# Designing a nanobody against a Pentapetalae RNA methyltransferase

Target RNA methyltransferase: MGFTHRESGTMLGAPKQFLSVTKWIHLNWGDDGLISLFTKIWRLLHPGGVFVLEPQPWESYEKNRRVSETTASNYRSIMFRPESFQEILLDKIGFRMVEDVTSGLSDTRTGFDRPIFAFYK

Starting nanobody, numbered sequentially: QVQLVESGGGLVQPGGSLRLSCVDSRSISDSLRLNWYRQAPGKERELVAALLIFDIPFYADSVKGRFTISRDNAKNTVYLQMRDLKPEDTAVYYCNLRPNFSPKEGPWGQGTQVTVSS

A model of the two together, with the target as the first chain:
Amino acid sequence: MGFTHRESGTMLGAPKQFLSVTKWIHLNWGDDGLISLFTKIWRLLHPGGVFVLEPQPWESYEKNRRVSETTASNYRSIMFRPESFQEILLDKIGFRMVEDVTSGLSDTRTGFDRPIFAFYK
Amino acid sequence: QVQLVESGGGLVQPGGSLRLSCVDSRSISDSLRLNWYRQAPGKERELVAALLIFDIPFYADSVKGRFTISRDNAKNTVYLQMRDLKPEDTAVYYCNLRPNFSPKEGPWGQGTQVTVSS
């Protein structure tokens, strides 16, 4: 079984500062950074391994777009918004399957958590 | 001084095809992100296609399935193959080459006009 990684944390209850690693790489390094991150995760997984992702919404990118001149520039030029991450991971990076695991992994106090996906190598 | 030369534009009927070319005085390499933009009159310049790190392609939704970006490093050339052209594809098309991970867009050439009209 592979090691899991989530944008909102690698385990349930992860600290909030780890919830946005994918977003901050994406804002600081653009789409090349996003692709490099996803490619590296895929390469580090053993066959049958899993990558767990809770994508940050575009609104979260908007709120943080002006942290630096670099993040502002990247925000304006980002092509791969979070809603396209599933397509990228499957069609371009090379994960074979995806499973919506929201009900099994999210904080369920009210049932309105963001989608959480498991991508299988 | 960077010299980007776009070519291959022209007048074409709806449903037609064109292949745009972009030649740069610099060597094209895997360390460069390759982009095609377009700008219609009165509109902002928009990204149409890109070839990102590891040759991962991006296409704007309006052109997916119709346009293909590619490169030939030996010829120092970037291509945009356009098929099934529509009137809304009418614009000046610009290529842009920049270092991977760079947030900066320019510099820009003069572009090549594509007009899709019956």

None of these binders has been made or tested; all structures and binding effects are predictions.

## CDR2 and its neighbours

Problem: Binder I53, in CDR2, rests against target D32 and I35, and its backbone hydrogen-bonds to D32. Predicted gain, loss or no change from I53L?

Solution: A large loss, with no reliable placement on the target. Leucine is equally greasy, so isoleucine's branching near the backbone may matter.

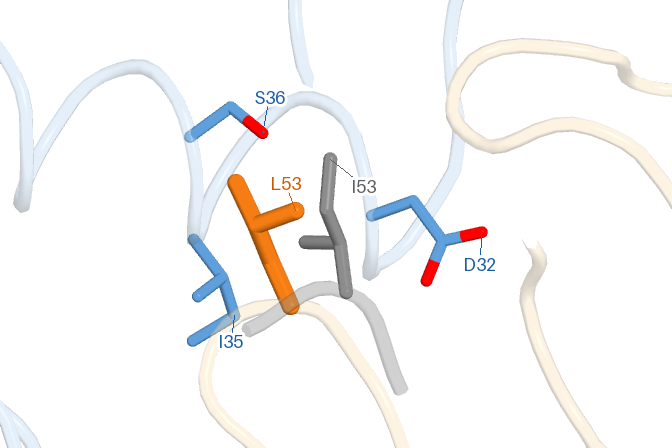
I53L near target D32, I35 and S36, with the old side chain gray, the new one orange and target residues blue. Only one of the repeated predictions is pictured each time, with dashes for its possible hydrogen bonds; a bond that most other predictions lack is treated as absent in the text.

Problem: Beside I53, binder L52 contacts target D31, M79 and F80. Can L52V with I53N be regarded as beneficial for modelled binding?

Solution: No, the pair is highly detrimental, leaving the binding position uncertain. Both mutations remove hydrophobic surface, a plausible cause, but neither can be singled out.

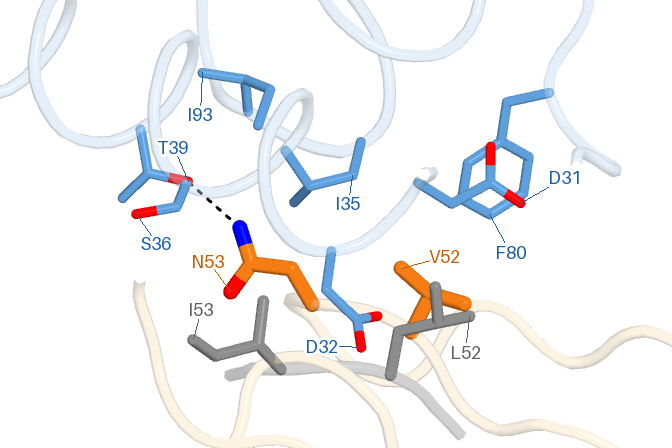
L52V and I53N among target residues including D31, D32, I35 and F80.

Problem: Binder R33, in CDR1, only grazes target D32, S77 and M79, while binder F58 lies against target M79 and F80. Does R33Y with F58L damage predicted binding?

Solution: It does, badly, and no convincing complex emerges. Losing a positive charge near an aspartate could be responsible, as could reshaping a hydrophobic contact.

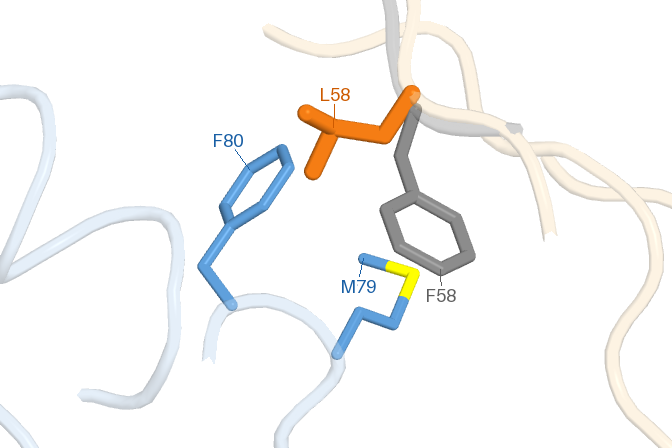
F58L beside target M79 and F80, with the variant laid onto the earlier pose.

Problem: Binder F54 leans on target T39, and binder R98, in CDR3, brushes target S77. Is binding predicted to be better with F54D and R98N?

Solution: No, worse, and the placement is unreliable. Both mutations make the binder more negative, which may suit the region around target D31 and D32 poorly. The starting design remains the current lead.

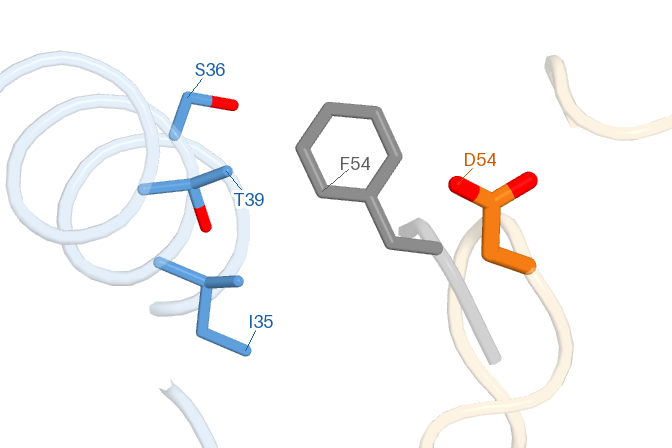
F54D near target I35, S36 and T39, with the variant laid onto the earlier pose.

## CDR3 and the edges of the interface

Problem: Neither binder L34, in CDR1, nor binder S102, in CDR3, keeps steady contact with the target. Is the variant with L34K and S102T a weaker or stronger partner in the model?

Solution: Stronger, it appears, and both mutations enter the current lead. Neither new residue settles against the target, although binder P103 now reaches target N74. Any effect is probably indirect, and this trial cannot divide the credit.

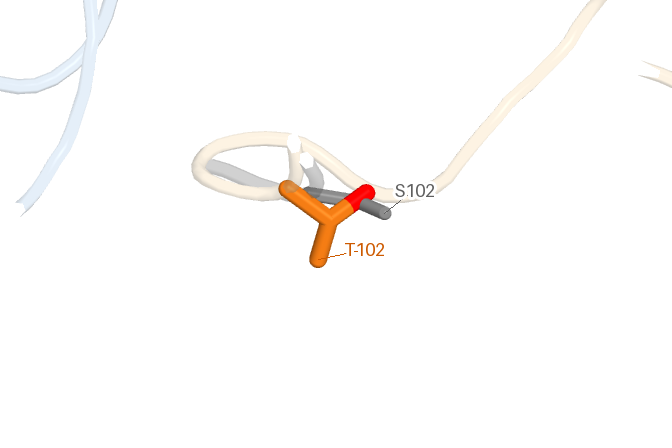
S102T, with no target residue close enough to draw.

Problem: Binder N100 sits against target D32. Predicted gain, loss or no change from N100D?

Solution: A large loss, with no dependable binding position. Aspartate is about the size of asparagine but negatively charged, so repulsion from target D32 is the likely cause.

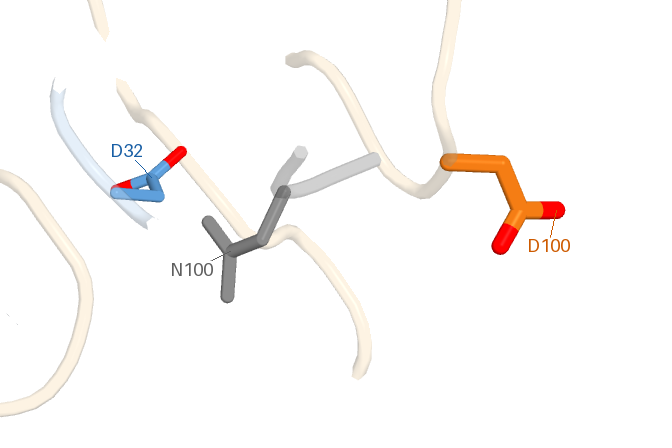
N100D beside target D32, with the variant laid onto the earlier pose.

Problem: Binder F54 contacts target T39, and binder P103 contacts target S73 and N74. Can F54M with P103G be regarded as beneficial for predicted engagement?

Solution: No, it is highly detrimental. M54 only skims target T39 and R43, and G103 merely grazes target S77, though binder L52 picks up target D32. Both mutations replace a ring with something more flexible, which may loosen the fit.

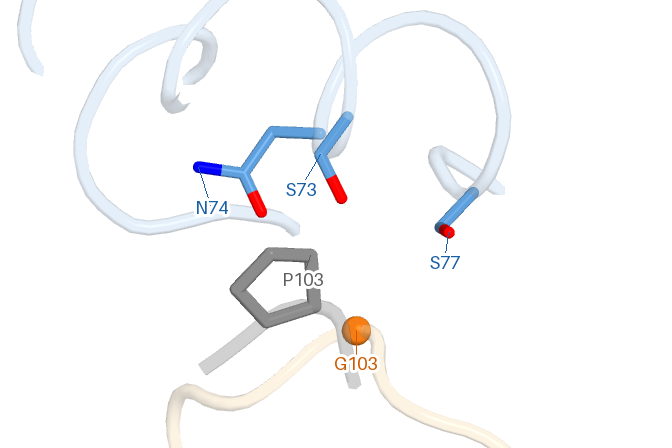
P103G near target S73, N74 and S77.

## The target surface from D31 to I88

Problem: The ring of binder F58 lies against target M79 and F80. Does F58M damage modelled binding?

Solution: It doesn't; binding improves, and F58M joins the current lead. M58 keeps both contacts and reaches target I88. Binder R33 gains a salt bridge to target D31 and a hydrogen bond to the backbone of target S77, which binder L47 now also touches. Meanwhile, binder L52 leaves target M79 and F80, and binder P57 leaves target K92. The slimmer, flexible methionine seems to let the interface settle differently.

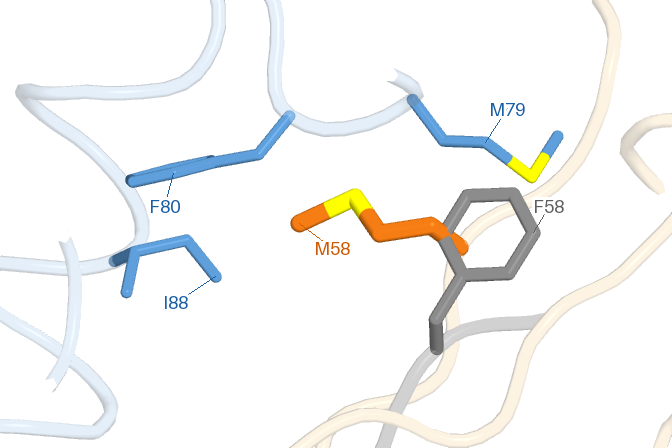
F58M beside target M79, F80 and I88.

Problem: Binder I53 still touches target D32 and I35, with its backbone hydrogen bond to D32. Is binding predicted to be better with I53H?

Solution: No, worse. H53 keeps the D32 interactions and adds a hydrogen bond to target S36, while binder F101 gains contact with target W29. But H53 loses target I35, and the additions apparently cannot replace isoleucine's fit there. As with leucine, shape seems to matter.

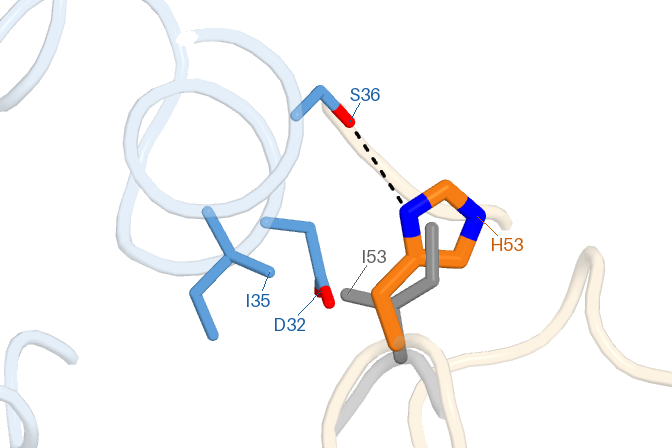
I53H near target D32, I35 and S36.

Problem: Binder R33 pairs with target D31 and hydrogen-bonds to the S77 backbone, while the backbone of binder P103 hydrogen-bonds to target S73. Is the variant with R33Q and P103S a weaker or stronger partner in the model?

Solution: Much weaker, it appears, and the nanobody binds in a different pose. Q33 just grazes target W29, and S103 has no lasting contact. Losing arginine's charge or proline's rigidity could each undo the original arrangement.

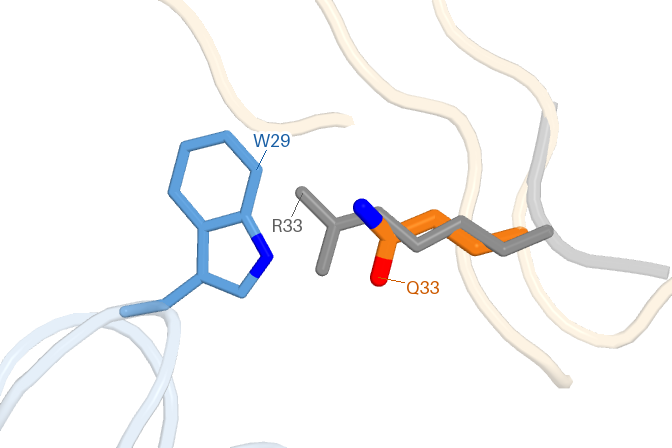
R33Q near target W29, with the old binder laid onto the new pose.

Problem: Binder N100 rests against target D32. Predicted gain, loss or no change from N100R?

Solution: A gain, so N100R enters the current lead. R100 keeps the contact and adds a salt bridge to D32, while binder P103 reaches target T70. Together with the aspartate result, this points to charge complementarity at position 100.

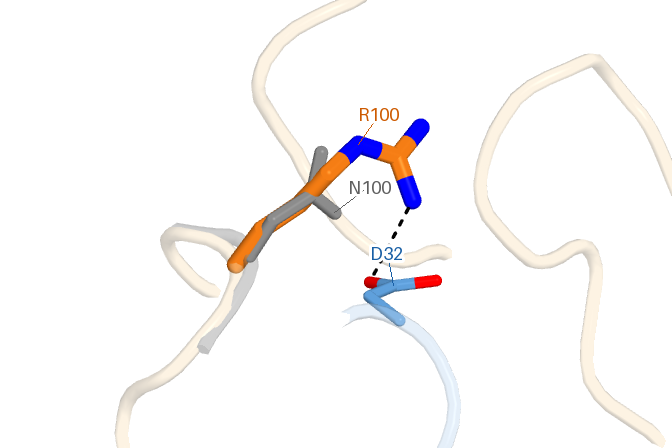
N100R beside target D32.

## The CDR2 strand and the CDR3 tip

Problem: Binder M58 contacts target M79, F80 and I88. Can M58W be regarded as beneficial for modelled binding?

Solution: No, it is detrimental. W58 retains M79 and F80 and hydrogen-bonds to the M79 backbone, but loses I88. Binder L52 gains target D32, M79 and F80, yet binder R33 loses its bonds to target D31 and S77, and binder L47 also leaves S77. The bulky ring seems to reverse the rearrangement that came with methionine.

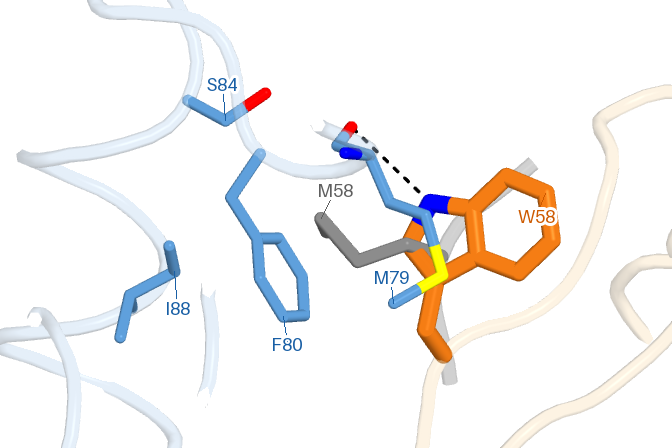
M58W near target M79, F80, S84 and I88.

Problem: Binder I56 lies against target I35, I88 and K92, while binder T102 brushes target N74. Does I56V with T102N damage predicted binding?

Solution: It does; binding suffers. V56 keeps the same partners, and N102 has no steady one. Binder P103 gains packing against target S73, while binder F101 loses target G33. Valine may fill the space less well, but the contacts do not settle which mutation is responsible.

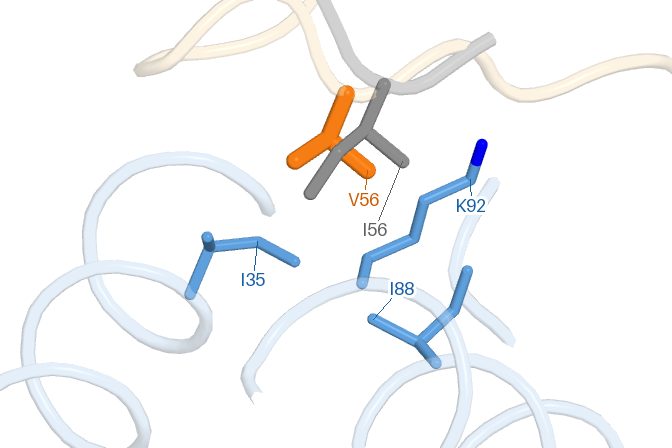
I56V near target I35, I88 and K92.

Problem: Binder M58 touches target M79, F80 and I88, and binder R100 forms a salt bridge with target D32. Is binding predicted to be better with M58F and R100L?

Solution: No, worse. L100 touches D32 but cannot pair with its charge, and F58 misses I88. Binder R33 gives up target D31 and S77 for a salt bridge to D32, binder L47 leaves S77, and binder L52 returns to target M79 and F80. Each mutation removes an earlier improvement, so both probably contribute.

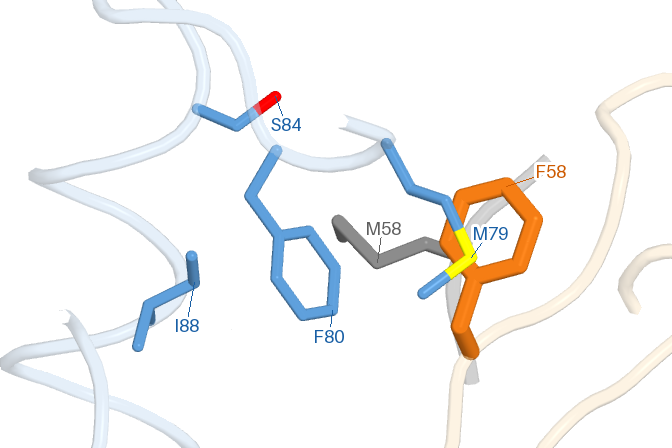
M58F near target M79, F80, S84 and I88.

Problem: Binder R33 bonds to target D31 and the S77 backbone, and binder L52 contacts target D31 and I35. Is the variant with R33S and L52I a weaker or stronger partner in the model?

Solution: Much weaker, it appears. The pose changes, leaving S33 grazing target W24 and I52 against target I25. Every replacement of R33 so far has fared badly, suggesting an anchoring role, though each came with a second mutation.

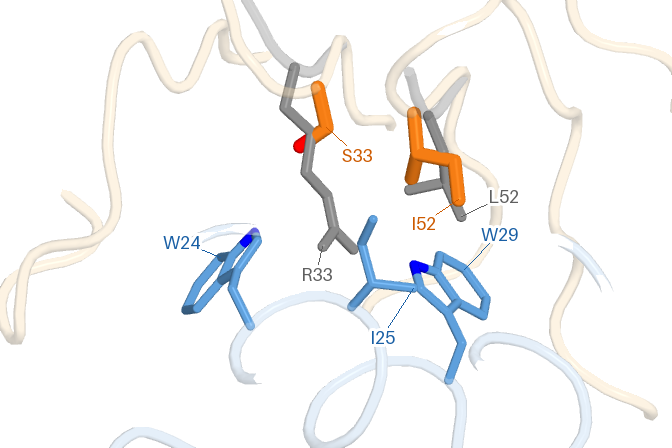
L52I and R33S near target W24, I25 and W29, with the old binder laid onto the new pose.

Problem: Binder T102 makes only glancing contact with target N74. Predicted gain, loss or no change from T102R?

Solution: Essentially no change, and the current lead stays. R102 finds no steady partner, though binder P103 gains packing against target S73. An extra positive charge seems to offer little without an acidic group to meet it.

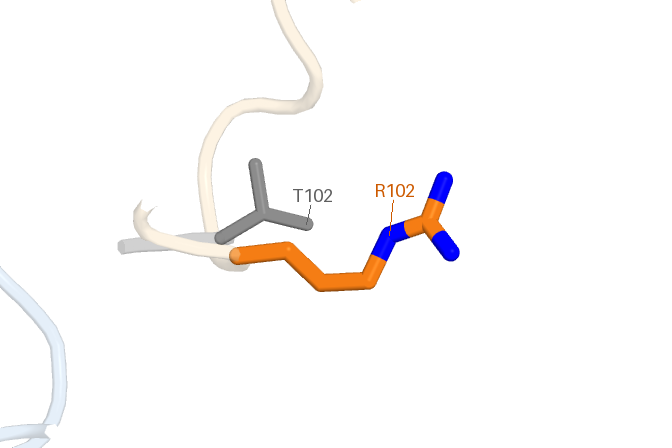
T102R, with no target residue close enough to draw.

Problem: Binder T102, still brushing target N74, was serine at the start. Can T102S be regarded as beneficial for modelled binding?

Solution: No, it is inconsequential, so threonine stays. S102 has no persistent target contact. This tolerance hints that L34K drove the earlier paired gain, although it was never tried alone.

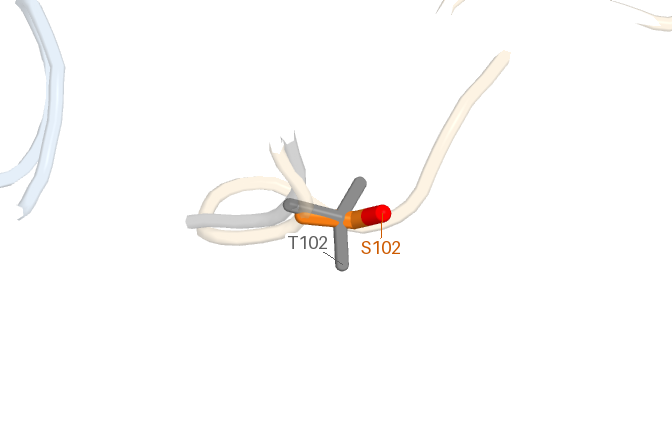
T102S, with no target residue close enough to draw.

## What this target wants

The best design carries L34K, F58M, N100R and S102T. It is predicted to bind far better than the start, with a confidently modelled interface.

Final nanobody: QVQLVESGGGLVQPGGSLRLSCVDSRSISDSLRKNWYRQAPGKERELVAALLIFDIPMYADSVKGRFTISRDNAKNTVYLQMRDLKPEDTAVYYCNLRPRFTPKEGPWGQGTQVTVSS

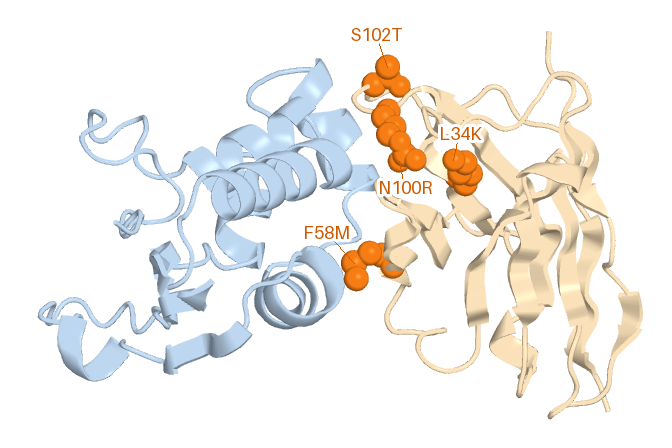
The final complex, with the target pale blue, the binder pale orange and side chains that differ from the start as orange spheres.

The predictions favor positive charges facing the target's aspartates: binder R33 for D31 and R100 for D32. Binder R33 and R98 also hydrogen-bond to target S77.

Around these, they favor well-fitted hydrophobic side chains. Binder L52, I53, F54 and I56 surround target I35, with isoleucine preferred at 53. Flexible methionine at 58 spans target M79, F80 and I88, while binder L47 and A50 also meet M79. In CDR3, F101 covers target W29, D32 and G33, and P103 meets target T70 and S73. Binder K34 is worth keeping, though its role is unexplained, and position 102 tolerates serine, threonine or arginine.

The predictions argue against negative charge facing target D32, aromatic rings at binder position 58, and trading a snug hydrophobic contact for a new hydrogen bond. Replacing binder R33, L52, F54 or P103 also looks risky, though that evidence comes only from paired mutations.